# Reading an Interface Change by Change: A Nanobody Against a SixA Phosphatase Family Protein

The target is a SixA phosphatase family protein from Motilibacter; the sequence shown may be one domain of it.

Target sequence: MPVFVLLRHGHAGQKREWPFPDRERPLRGRGRQEAQGVVGTMQHVPVRRLFTSPYRRCWETLMPLSAARGIPVERCDLLAPDADLEDVLALLADEESDGAVFCTHGELLEQVLDRWQSDGPVHVRKRVTTKKGGLWVVDSAPGKAPVARYHSARRVKSDRR

Starting nanobody, with residues numbered sequentially along the chain: EVQLVESGGGLVQPGGSLRLSCTASGMTSSDYDIGWYRQAPGNQRELAATIMGGSGPYYADSVKGRFTISRDKNTVYLQMNSLKPEDTAVYYCHLLNVGTGLYLNSYWGQGTQVTVSS

Predicted starting complex, target first:
């Protein structure tokens, strides 16, 4: 049974203050601290592959984990904000999702959680709204339904030792 | 099929410079991520620098300010300045095609040795 993680990107700057394409809008200082915090949150979670929305704020959120584990970040269009929910659900149900981290946007992530809570098969243990930099670990015992558990964002300053 | 040819490794004194190059061929589009990972003996492979599609470069904290990644068409360069003994590693060129789904689109070069020693 797959063990995987859904991660919402960290804090980015205000869209209206960003004069370039939204796809390239980067993390802010808070968001970079949240990205670093993912390393600690994930310290006991096995990781095989790292998938991201192609949006810069999403792949930047995975870069500290990528560096710590030596695993490249792979861009995946099915994690973009305009992705079809049924395609995303099929992606997450695939056996190759085992050991994967999927970094995406709040709206898409909430749609996945809502569908699981309504129709299964994943049991959402503590249904809270996912905050930026927060993540859900999906895990199951053999022969049991998968359970999603929420971990709130952590902030780690980049210049700390 | 995608092929990656690295060059530019070698032995250099601390404080010195090297320039790595990697030429990619066999891609079906120009939309790919390309960069450099390194692995010292007994350690995990780690990111040094990458160019994510059309985005600007990203650098690991350990090399920021000393290394510069650049791309000219299908050749990526890593300019390594102010080299330190801890930069000693095999440097691998790495290419990722942008994909849909979980299909593996990852390609690795054979690696080029960089040794920083007095």
């Amino acid at each position: 049974m797959p063990v995987f993680v859904l991660l919402r990107h960290g804090h980015a700057g205000q869209k209206r203050e960003w004069p370039f394409p939204d796809r390239e809008r980067p993390l802010r200082g808070r968001g970079r601290q949240e990205a670093q915090g993912v390393v600690g949150t994930m310290q006991h979670v096995p990781v095989r592959r790292l998938f991201t929305s192609p949006y810069r704020r999403c792949w930047e959120t995975l870069m500290p984990l990528s560096a710590a584990r030596g695993i490249p970040v792979e861009r995946c269009d099915l994690l973009a904000p305009d992705a079809d929910l049924e395609d995303v659900l099929a992606l997450l149900a695939d056996e190759e999702s085992d050991g994967a981290v999927f970094c995406t946007h709040g709206e898409l992530l909430e749609q996945v959680l809502d569908r699981w809570q309504s129709d299964g098969p994943v049991h959402v243990r503590k249904r809270v709204t996912t905050k930026k930099g927060g993540l859900w670990v999906v895990d199951s015992a053999p022969g049991k339904a998968p359970v999603a558990r929420y971990h709130s964002a952590r902030r780690v300053k980049s210049d700390r030792r | 099929e995608v092929q990656l040819v690295e060059s530019g490794g070698g032995l250099v004194q601390p404080g010195g410079s090297l320039r790595l190059s990697c030429t990619a061929s066999g891609m079906t589009s120009s939309d790919y991520d390309i960069g450099w990972y390194r692995q010292a003996p007994g350690n995990q492979r780690e990111l040094a620098a990458t160019i994510m599609g059309g985005s600007g470069p990203y650098y690991a904290d350990s090399v920021k300010g000393r290394f510069t990644i650049s791309r000219d068409k299908n050749t990526v360069y890593l300019q390594m300045n102010s080299l330190k003994p801890e930069d000693t590693a095999v440097y691998y060129c790495h290419l990722l095609n942008v994909g849909t789904g979980l299909y593996l689109n990852s390609y690795w070069g054979q690696g080029t040795q960089v040794t920083v020693s007095s």

Every structure and every outcome described here is computed, not measured, so experiments could disagree.

## 1. p.Gly99Ser

The first mutant carries one change in CDR3, the binder's third variable loop. Gly99 has no side chain and only grazes Arg75, Cys76 and Asp77 of the target. The change adds a small hydroxymethyl group.

The mutant is strongly disfavored by the calculation, and the working design stays as it is. The model finds no placement for Ser99 that it can trust, so there are no new contacts to read. Perhaps even a small side chain does not suit this loop as it stands.

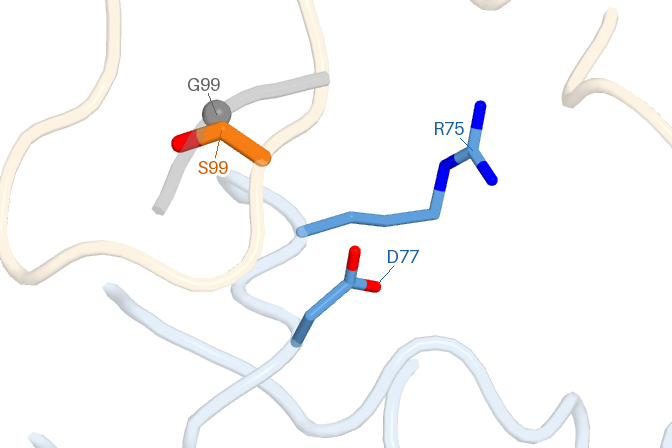
The change p.Gly99Ser laid onto the earlier design's pose, with the old side chain in gray, the new one in orange and target residues Arg75 and Asp77 in blue. Here and below, any dashes link polar atoms that lie close in one sampled model; a bond that most other predictions lack is treated as absent in the text.

## 2. p.Asp31Ala and p.Leu102Met

This mutant combines two changes. In CDR1, Asp31 forms a salt bridge with the target's Arg75. In CDR3, Leu102 is buried among Phe51, Leu91, Asp94, Glu96, Ser97 and Phe102 of the target, and its backbone hydrogen-bonds to Arg49.

The calculation strongly disfavors the pair, and the working design is kept. The binder shifts in the model. Ala31 has no lasting contact with the target, and Met102 leaves its old neighbors for a backbone-to-backbone hydrogen bond with Arg75. Binder Leu104 gains contact with Arg75, while Met52 loses Met63 and Tyr58 loses Trp59. Losing a negative charge opposite Arg75 probably hurts, but the two changes cannot be separated.

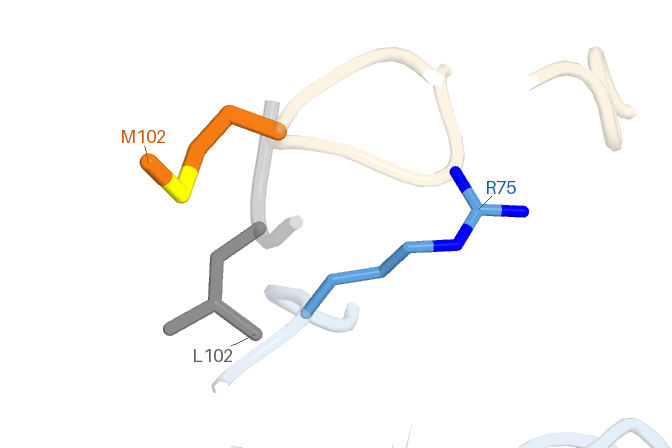
The change p.Leu102Met, with the old binder laid onto the new pose and target residue Arg75 drawn.

## 3. p.Gly99Thr

Gly99 changes again, this time to threonine, which is bulkier than serine and branched close to the backbone. The glycine it replaces still does no more than graze Arg75, Cys76 and Asp77.

This mutant, too, is strongly disfavored by the calculation, and the working design does not change. Thr99 has no reliable modelled position. As with serine, added bulk at this point in the loop is a plausible cause, though no contact confirms it.

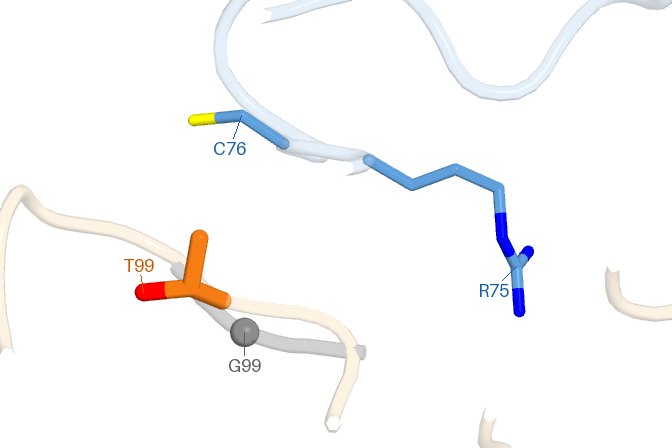
The change p.Gly99Thr, with target residues Arg75 and Cys76 drawn.

## 4. p.Tyr32Arg and p.Tyr58Met

Two tyrosines change together. Tyr32, in CDR1, has only a glancing contact with the target's Arg75. Tyr58, at the end of CDR2, lays its aromatic ring against Trp59 and Met63.

The double mutant is disfavored by a wide margin, so the working design carries on. Neither new side chain is placed with confidence. Arg32 would bring a positive charge near the positive Arg75, and Met58 gives up an aromatic ring beside a tryptophan. Either could contribute, and this mutant cannot say which does.

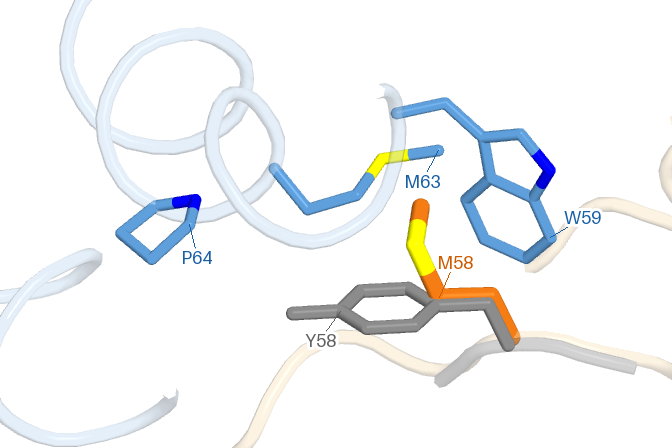
The change p.Tyr58Met laid onto the earlier design's pose, with target residues Trp59, Met63 and Pro64 drawn.

## 5. p.Leu102Ile

Here Leu102 changes alone, to an isomer of the same size and greasiness. The leucine fills the site formed by Phe51, Leu91, Asp94, Glu96, Ser97 and Phe102, with its backbone hydrogen-bonded to Arg49.

The calculation disfavors the mutant, plainly though not drastically, and the working design is retained. Ile102 still touches Phe51, Leu91, Asp94 and Glu96, but contact with Ser97 and Phe102 is gone, as is the backbone hydrogen bond to Arg49. Since hydrophobicity hardly differs, the side chain's shape is the likelier reason.

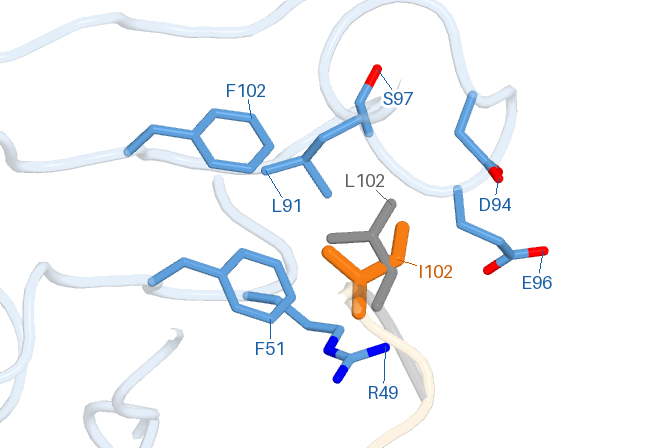
The change p.Leu102Ile, with target residues Arg49, Phe51, Leu91, Asp94, Glu96, Ser97 and Phe102 drawn.

## 6. p.Ser55Phe and p.Tyr58Met

Both changes fall in CDR2. Ser55 uses its side chain to hydrogen-bond with the target's Glu24, and Tyr58 rests on Trp59 and Met63.

Strongly disfavored by the calculation, the pair is not carried forward. The model is unsure where either new side chain goes. Phenylalanine is large and cannot hydrogen-bond through its side chain, so it is a poor partner for a charged glutamate. That may explain part of the result, but Tyr58Met is present as well.

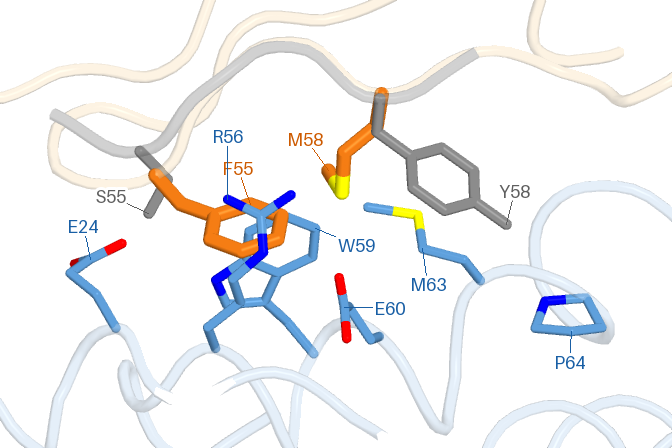
The changes p.Ser55Phe and p.Tyr58Met laid onto the earlier design's pose, with target residues Glu24, Arg56, Trp59, Glu60, Met63 and Pro64 drawn.

## 7. p.Gly53Ser

Gly53 sits in CDR2, next to Met52, and makes only slight contact with the target's Arg75. The change gives it a small polar side chain.

The mutant is strongly disfavored by the calculation, and the working design stands. The contacts themselves look no poorer: the backbone of Ser53 hydrogen-bonds to Arg75, and binder Leu47 now reaches Ala67. They do not explain the result. A cost within the loop, where glycine is unusually flexible, is possible but not shown.

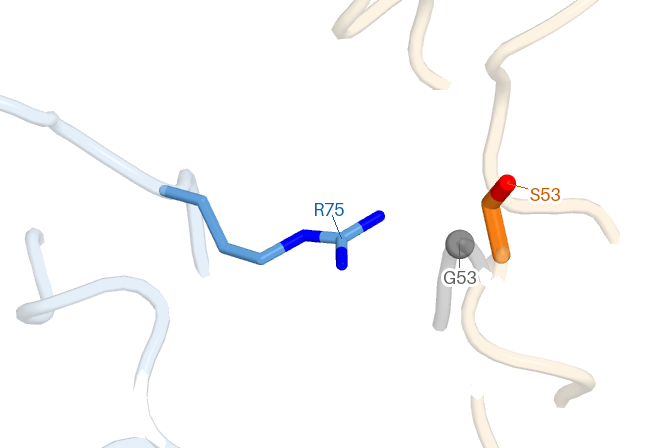
The change p.Gly53Ser, with target residue Arg75 drawn.

## 8. p.Val98Leu

Val98, in CDR3, lightly touches the target's Arg75 and Asp77. Leucine keeps the hydrophobic character and adds one carbon.

This mutant is favored by the calculation and becomes the working design. Leu98 now packs firmly against Arg75 and Asp77, and the backbone of neighboring Gly99 gains a hydrogen bond with the backbone of Asp77. The likely reason is simple: the longer side chain covers surface that valine hardly reaches.

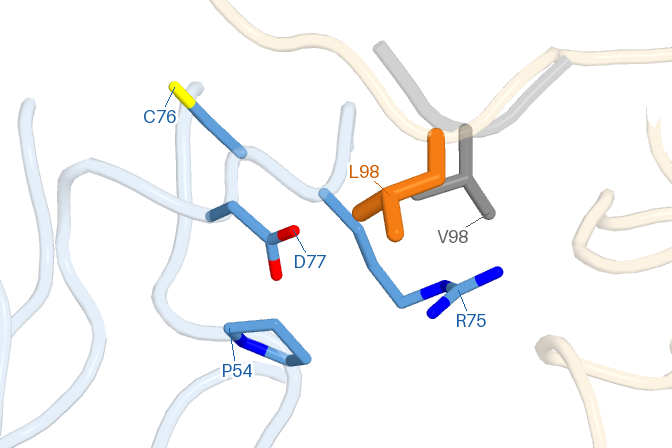
The change p.Val98Leu, with target residues Pro54, Arg75, Cys76 and Asp77 drawn.

## 9. p.Leu102Pro

With Leu98 in place, position 102 changes to proline. Leu102 still occupies its site among Phe51, Leu91, Asp94, Glu96, Ser97 and Phe102, and its backbone still bonds to Arg49.

The calculation strongly disfavors the mutant, leaving the working design with its leucine. Pro102 cannot be positioned reliably. Proline's compact ring is a poor substitute for leucine's longer side chain, which probably leaves the site badly filled.

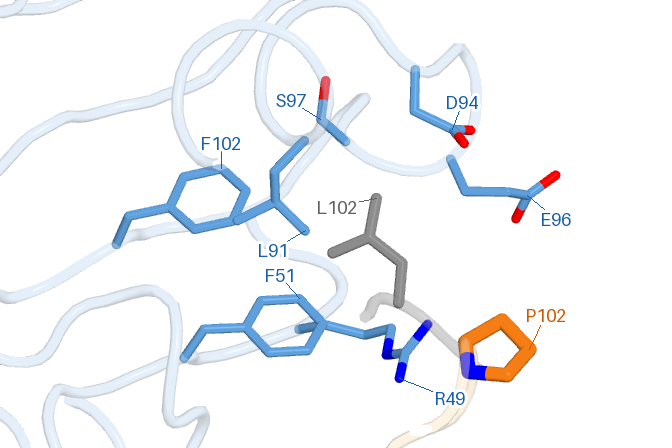
The change p.Leu102Pro laid onto the earlier design's pose, with target residues Arg49, Phe51, Leu91, Asp94, Glu96, Ser97 and Phe102 drawn.

## 10. p.Ser55Gly

Ser55 changes alone, to glycine. What is at stake is its side-chain hydrogen bond to the target's Glu24.

The mutant is disfavored by a large margin, and the working design keeps its serine. Gly55 has no dependable modelled position. Without a side chain it cannot make the hydroxyl's hydrogen bond to Glu24, which is the most direct explanation.

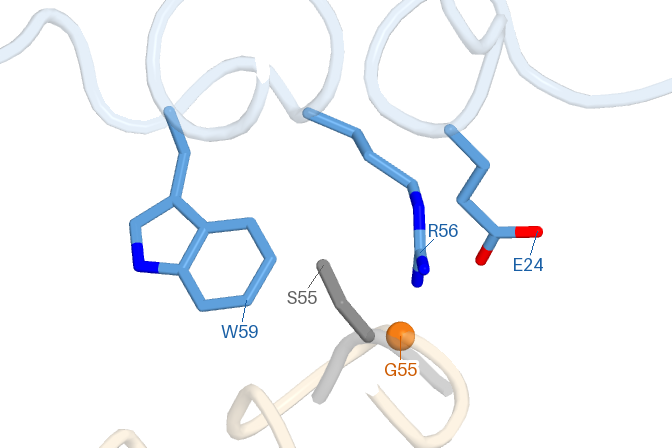
The change p.Ser55Gly, with target residues Glu24, Arg56 and Trp59 drawn.

## 11. p.Leu96Ser and p.Gly99Ser

Two CDR3 residues become serine. Leu96 packs against the target's Glu74. Gly99, since the arrival of Leu98, shares backbone-to-backbone hydrogen bonds with Arg75 and Asp77.

The calculation strongly favors this mutant, and both changes enter the working design. Ser96 makes only light contact with Val73 and Glu74. Ser99 keeps the backbone bonds and adds one from its side chain to the backbone of Arg75, while Leu98 also reaches Pro54. The extra hydrogen bond is a likely contributor. Still, Gly99Ser alone was strongly disfavored when residue 98 was valine and residue 96 leucine, so the benefit seems to depend on its surroundings, and credit cannot be divided.

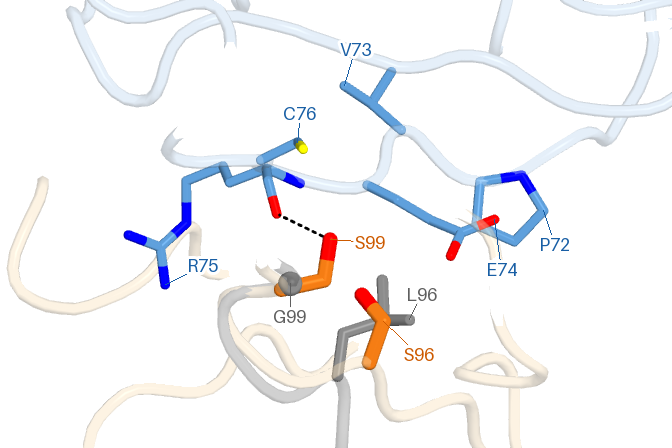
The changes p.Gly99Ser and p.Leu96Ser, with target residues Pro72, Val73, Glu74, Arg75 and Cys76 drawn.

## 12. p.Ser99Tyr

The new Ser99 is replaced by tyrosine. The serine holds Arg75 and Asp77 through its backbone and the backbone of Arg75 through its side chain.

The mutant is disfavored by the calculation, and the working design keeps Ser99. Tyr99 preserves the backbone hydrogen bonds but loses the one made by the side chain. Tyrosine also has a hydroxyl, but at the far end of a bulky ring, so size is the probable obstacle.

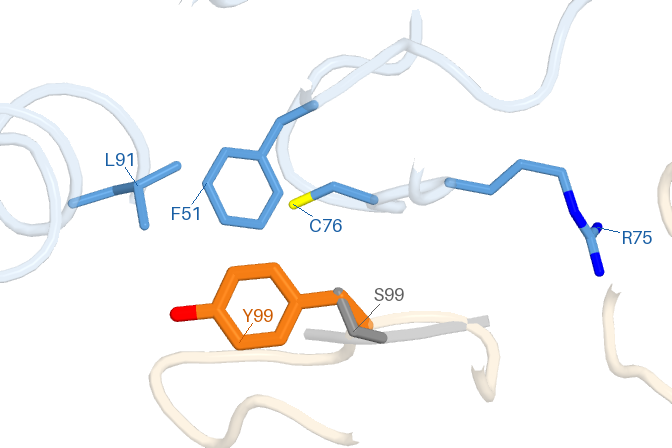
The change p.Ser99Tyr, with target residues Phe51, Arg75, Cys76 and Leu91 drawn.

## 13. p.Asp33Tyr and p.Tyr58Arg

In CDR1, Asp33 packs against the target's Arg75 and forms a salt bridge with it. In CDR2, Tyr58 now packs on Met63. Both change at once.

The double mutant is strongly disfavored, and the working design is unchanged. Neither Tyr33 nor Arg58 is confidently placed. Removing a negative charge that faces Arg75 is a likely cost, but the contribution of Arg58 remains unknown.

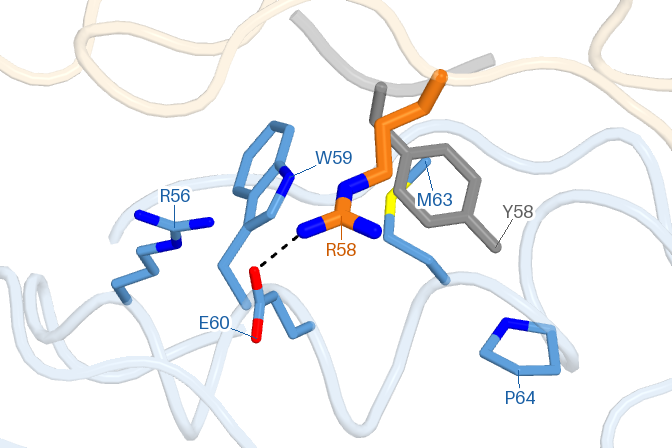
The change p.Tyr58Arg, with target residues Arg56, Trp59, Glu60, Met63 and Pro64 drawn.

## 14. p.Tyr58Leu

Tyr58 changes alone, so its role can be read directly. It packs on the target's Met63, and leucine offers a smaller, non-aromatic surface.

The calculation disfavors the mutant, and tyrosine stays in the working design. Leu58 turns to Arg56 and Trp59. Elsewhere, Gln44 gains Gly70 and Thr50 gains Trp59, but Met52 loses Val73, Leu98 loses Pro54 and Ser99 loses its side-chain hydrogen bond to Arg75. The smaller side chain apparently fails to hold the surrounding contacts in place.

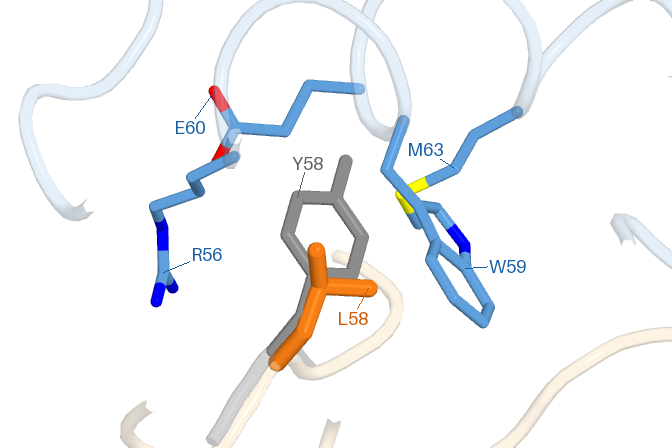
The change p.Tyr58Leu, with the old binder laid onto the new pose and target residues Arg56, Trp59, Glu60 and Met63 drawn.

## 15. p.Tyr58Phe and p.Asn105Glu

Phenylalanine keeps the ring of Tyr58, which rests on Met63, but drops its hydroxyl. In CDR3, Asn105 skims the target's Arg49 and Glu74, and its change to glutamate adds a negative charge.

Together the changes are strongly disfavored by the calculation, and the working design continues without them. Phe58 packs on Trp59 instead, and Glu105 has no stable contact. Leu104 gains Phe51 and Glu74. Against that, Ser99 loses its side-chain hydrogen bond to Arg75, and Leu102 and Tyr103 lose their backbone bonds to Arg49. Those losses fit the result, but neither change can be singled out.

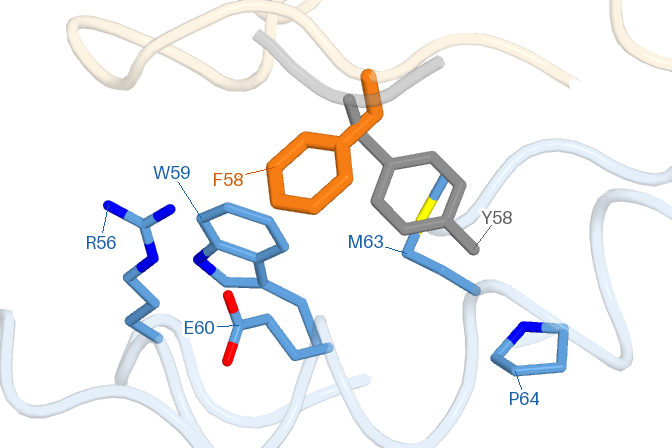
The change p.Tyr58Phe, with target residues Arg56, Trp59, Glu60, Met63 and Pro64 drawn.

## 16. p.Met52Phe

Met52, in CDR2, packs against four target residues: Trp59, Met63, Val73 and Arg75. Phenylalanine replaces its flexible chain with a flat, rigid ring.

The mutant is disfavored by the calculation, so Met52 remains in the working design. Phe52 touches the same four residues, and the contacts therefore do not explain the outcome. A rigid ring may simply fit less closely than methionine.

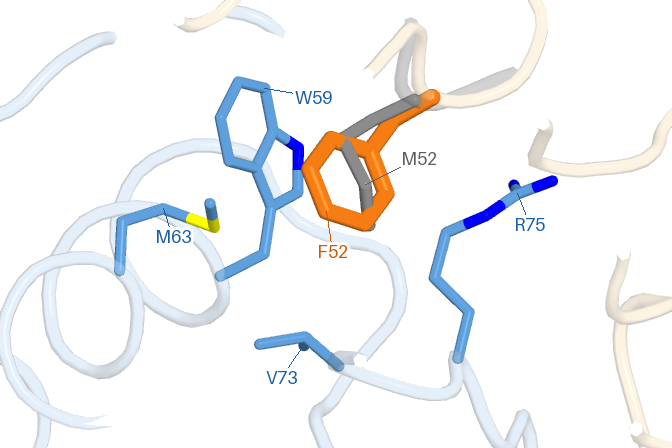
The change p.Met52Phe, with target residues Trp59, Met63, Val73 and Arg75 drawn.

## 17. p.Tyr58Val and p.Ser106Val

Tyr58, still packed on Met63, changes to the much smaller valine. Ser106, in CDR3, has only slight contact with the target's Pro72, and it becomes valine too.

The calculation strongly disfavors the pair, and the working design holds. Neither valine has a trustworthy position. At 58, the loss of a large aromatic surface is a reasonable suspect, with the share due to Ser106Val unresolved.

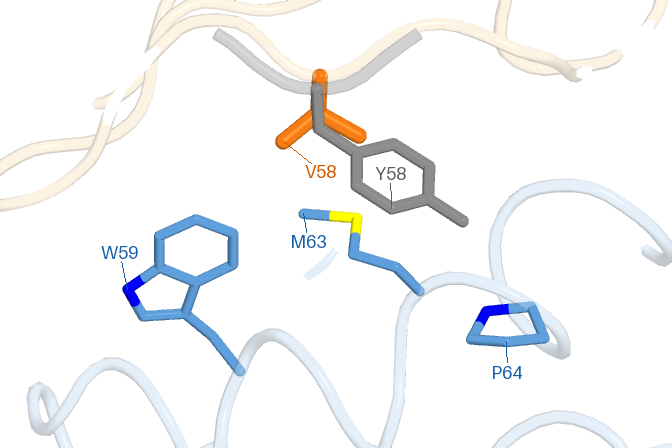
The change p.Tyr58Val laid onto the earlier design's pose, with target residues Trp59, Met63 and Pro64 drawn.

## 18. p.Leu102Pro

Proline returns to position 102, now with Ser96, Leu98 and Ser99 around it. Leu102 has the same partners as before: six target residues around its side chain, and Arg49 at its backbone.

The mutant is disfavored by the calculation, though less severely than in the earlier background, and the working design keeps leucine. Pro102 retains the backbone hydrogen bond to Arg49 and contact with Phe51 and Leu91, but loses Asp94, Glu96, Ser97 and Phe102. Its smaller side chain probably covers too little of the site.

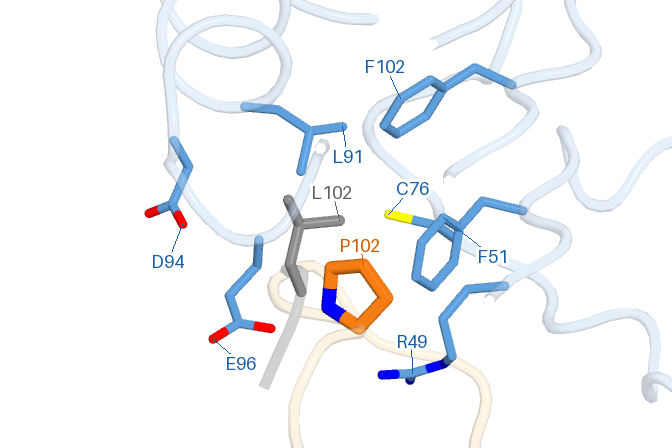
The change p.Leu102Pro, with target residues Arg49, Phe51, Cys76, Leu91, Asp94, Glu96 and Phe102 drawn.

## The final design

The best design overall is the one formed by p.Val98Leu followed by p.Leu96Ser and p.Gly99Ser. The calculation strongly favors it over the starting nanobody.

Final nanobody sequence: EVQLVESGGGLVQPGGSLRLSCTASGMTSSDYDIGWYRQAPGNQRELAATIMGGSGPYYADSVKGRFTISRDKNTVYLQMNSLKPEDTAVYYCHLSNLSTGLYLNSYWGQGTQVTVSS

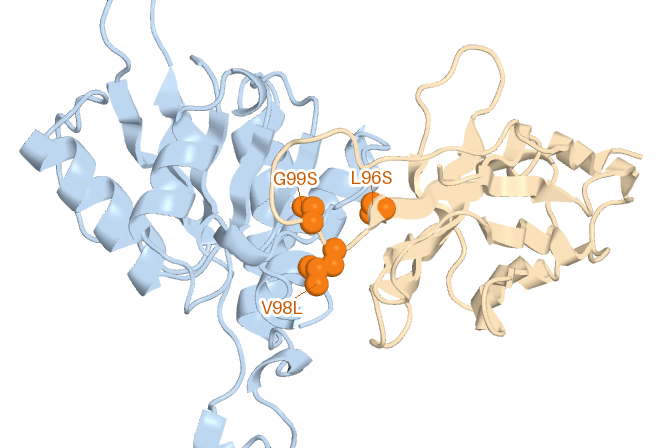
The whole final complex, with the target in pale blue, the binder in pale orange and the side chains that differ from the start as orange spheres.

## What this target wants from a binder

The predictions favor a binder that surrounds the target's Arg75. Asp31 and Asp33 offer it negative charge, and both mutants lacking one of them are strongly disfavored, though each carried a second change.

At 102, the predictions favor leucine. Isoleucine and proline are disfavored on their own, and methionine is disfavored alongside Asp31Ala. The site appears to want a hydrophobic side chain of leucine's particular shape.

In CDR2, position 55 calls for a small side chain that can hydrogen-bond to Glu24: glycine alone is strongly disfavored, and phenylalanine fares no better in a pair. Position 58 favors tyrosine. Leucine is disfavored alone, while methionine, arginine, phenylalanine and valine were tried only in disfavored pairs. Met52 is preferred to phenylalanine, and Gly53 to serine, for reasons the contacts leave open.

In CDR3, leucine at 98 is favored over valine, consistent with better coverage of Arg75 and Asp77. Serine at 99 is favored only together with Ser96 and after Leu98; bulkier threonine and tyrosine are disfavored, each in its own background. A change rejected in one setting may therefore deserve another look in a different one.

Several framework contacts remain untested: Tyr37 and Trp108 on Pro72, and the side chains of Gln44 and Arg45 bonded to the backbones of Arg69 and Gly70. Keeping them is the cautious choice. What the predictions advise against is removing negative charge near Arg75, reshaping the side chain at 102, or shrinking the one at 58.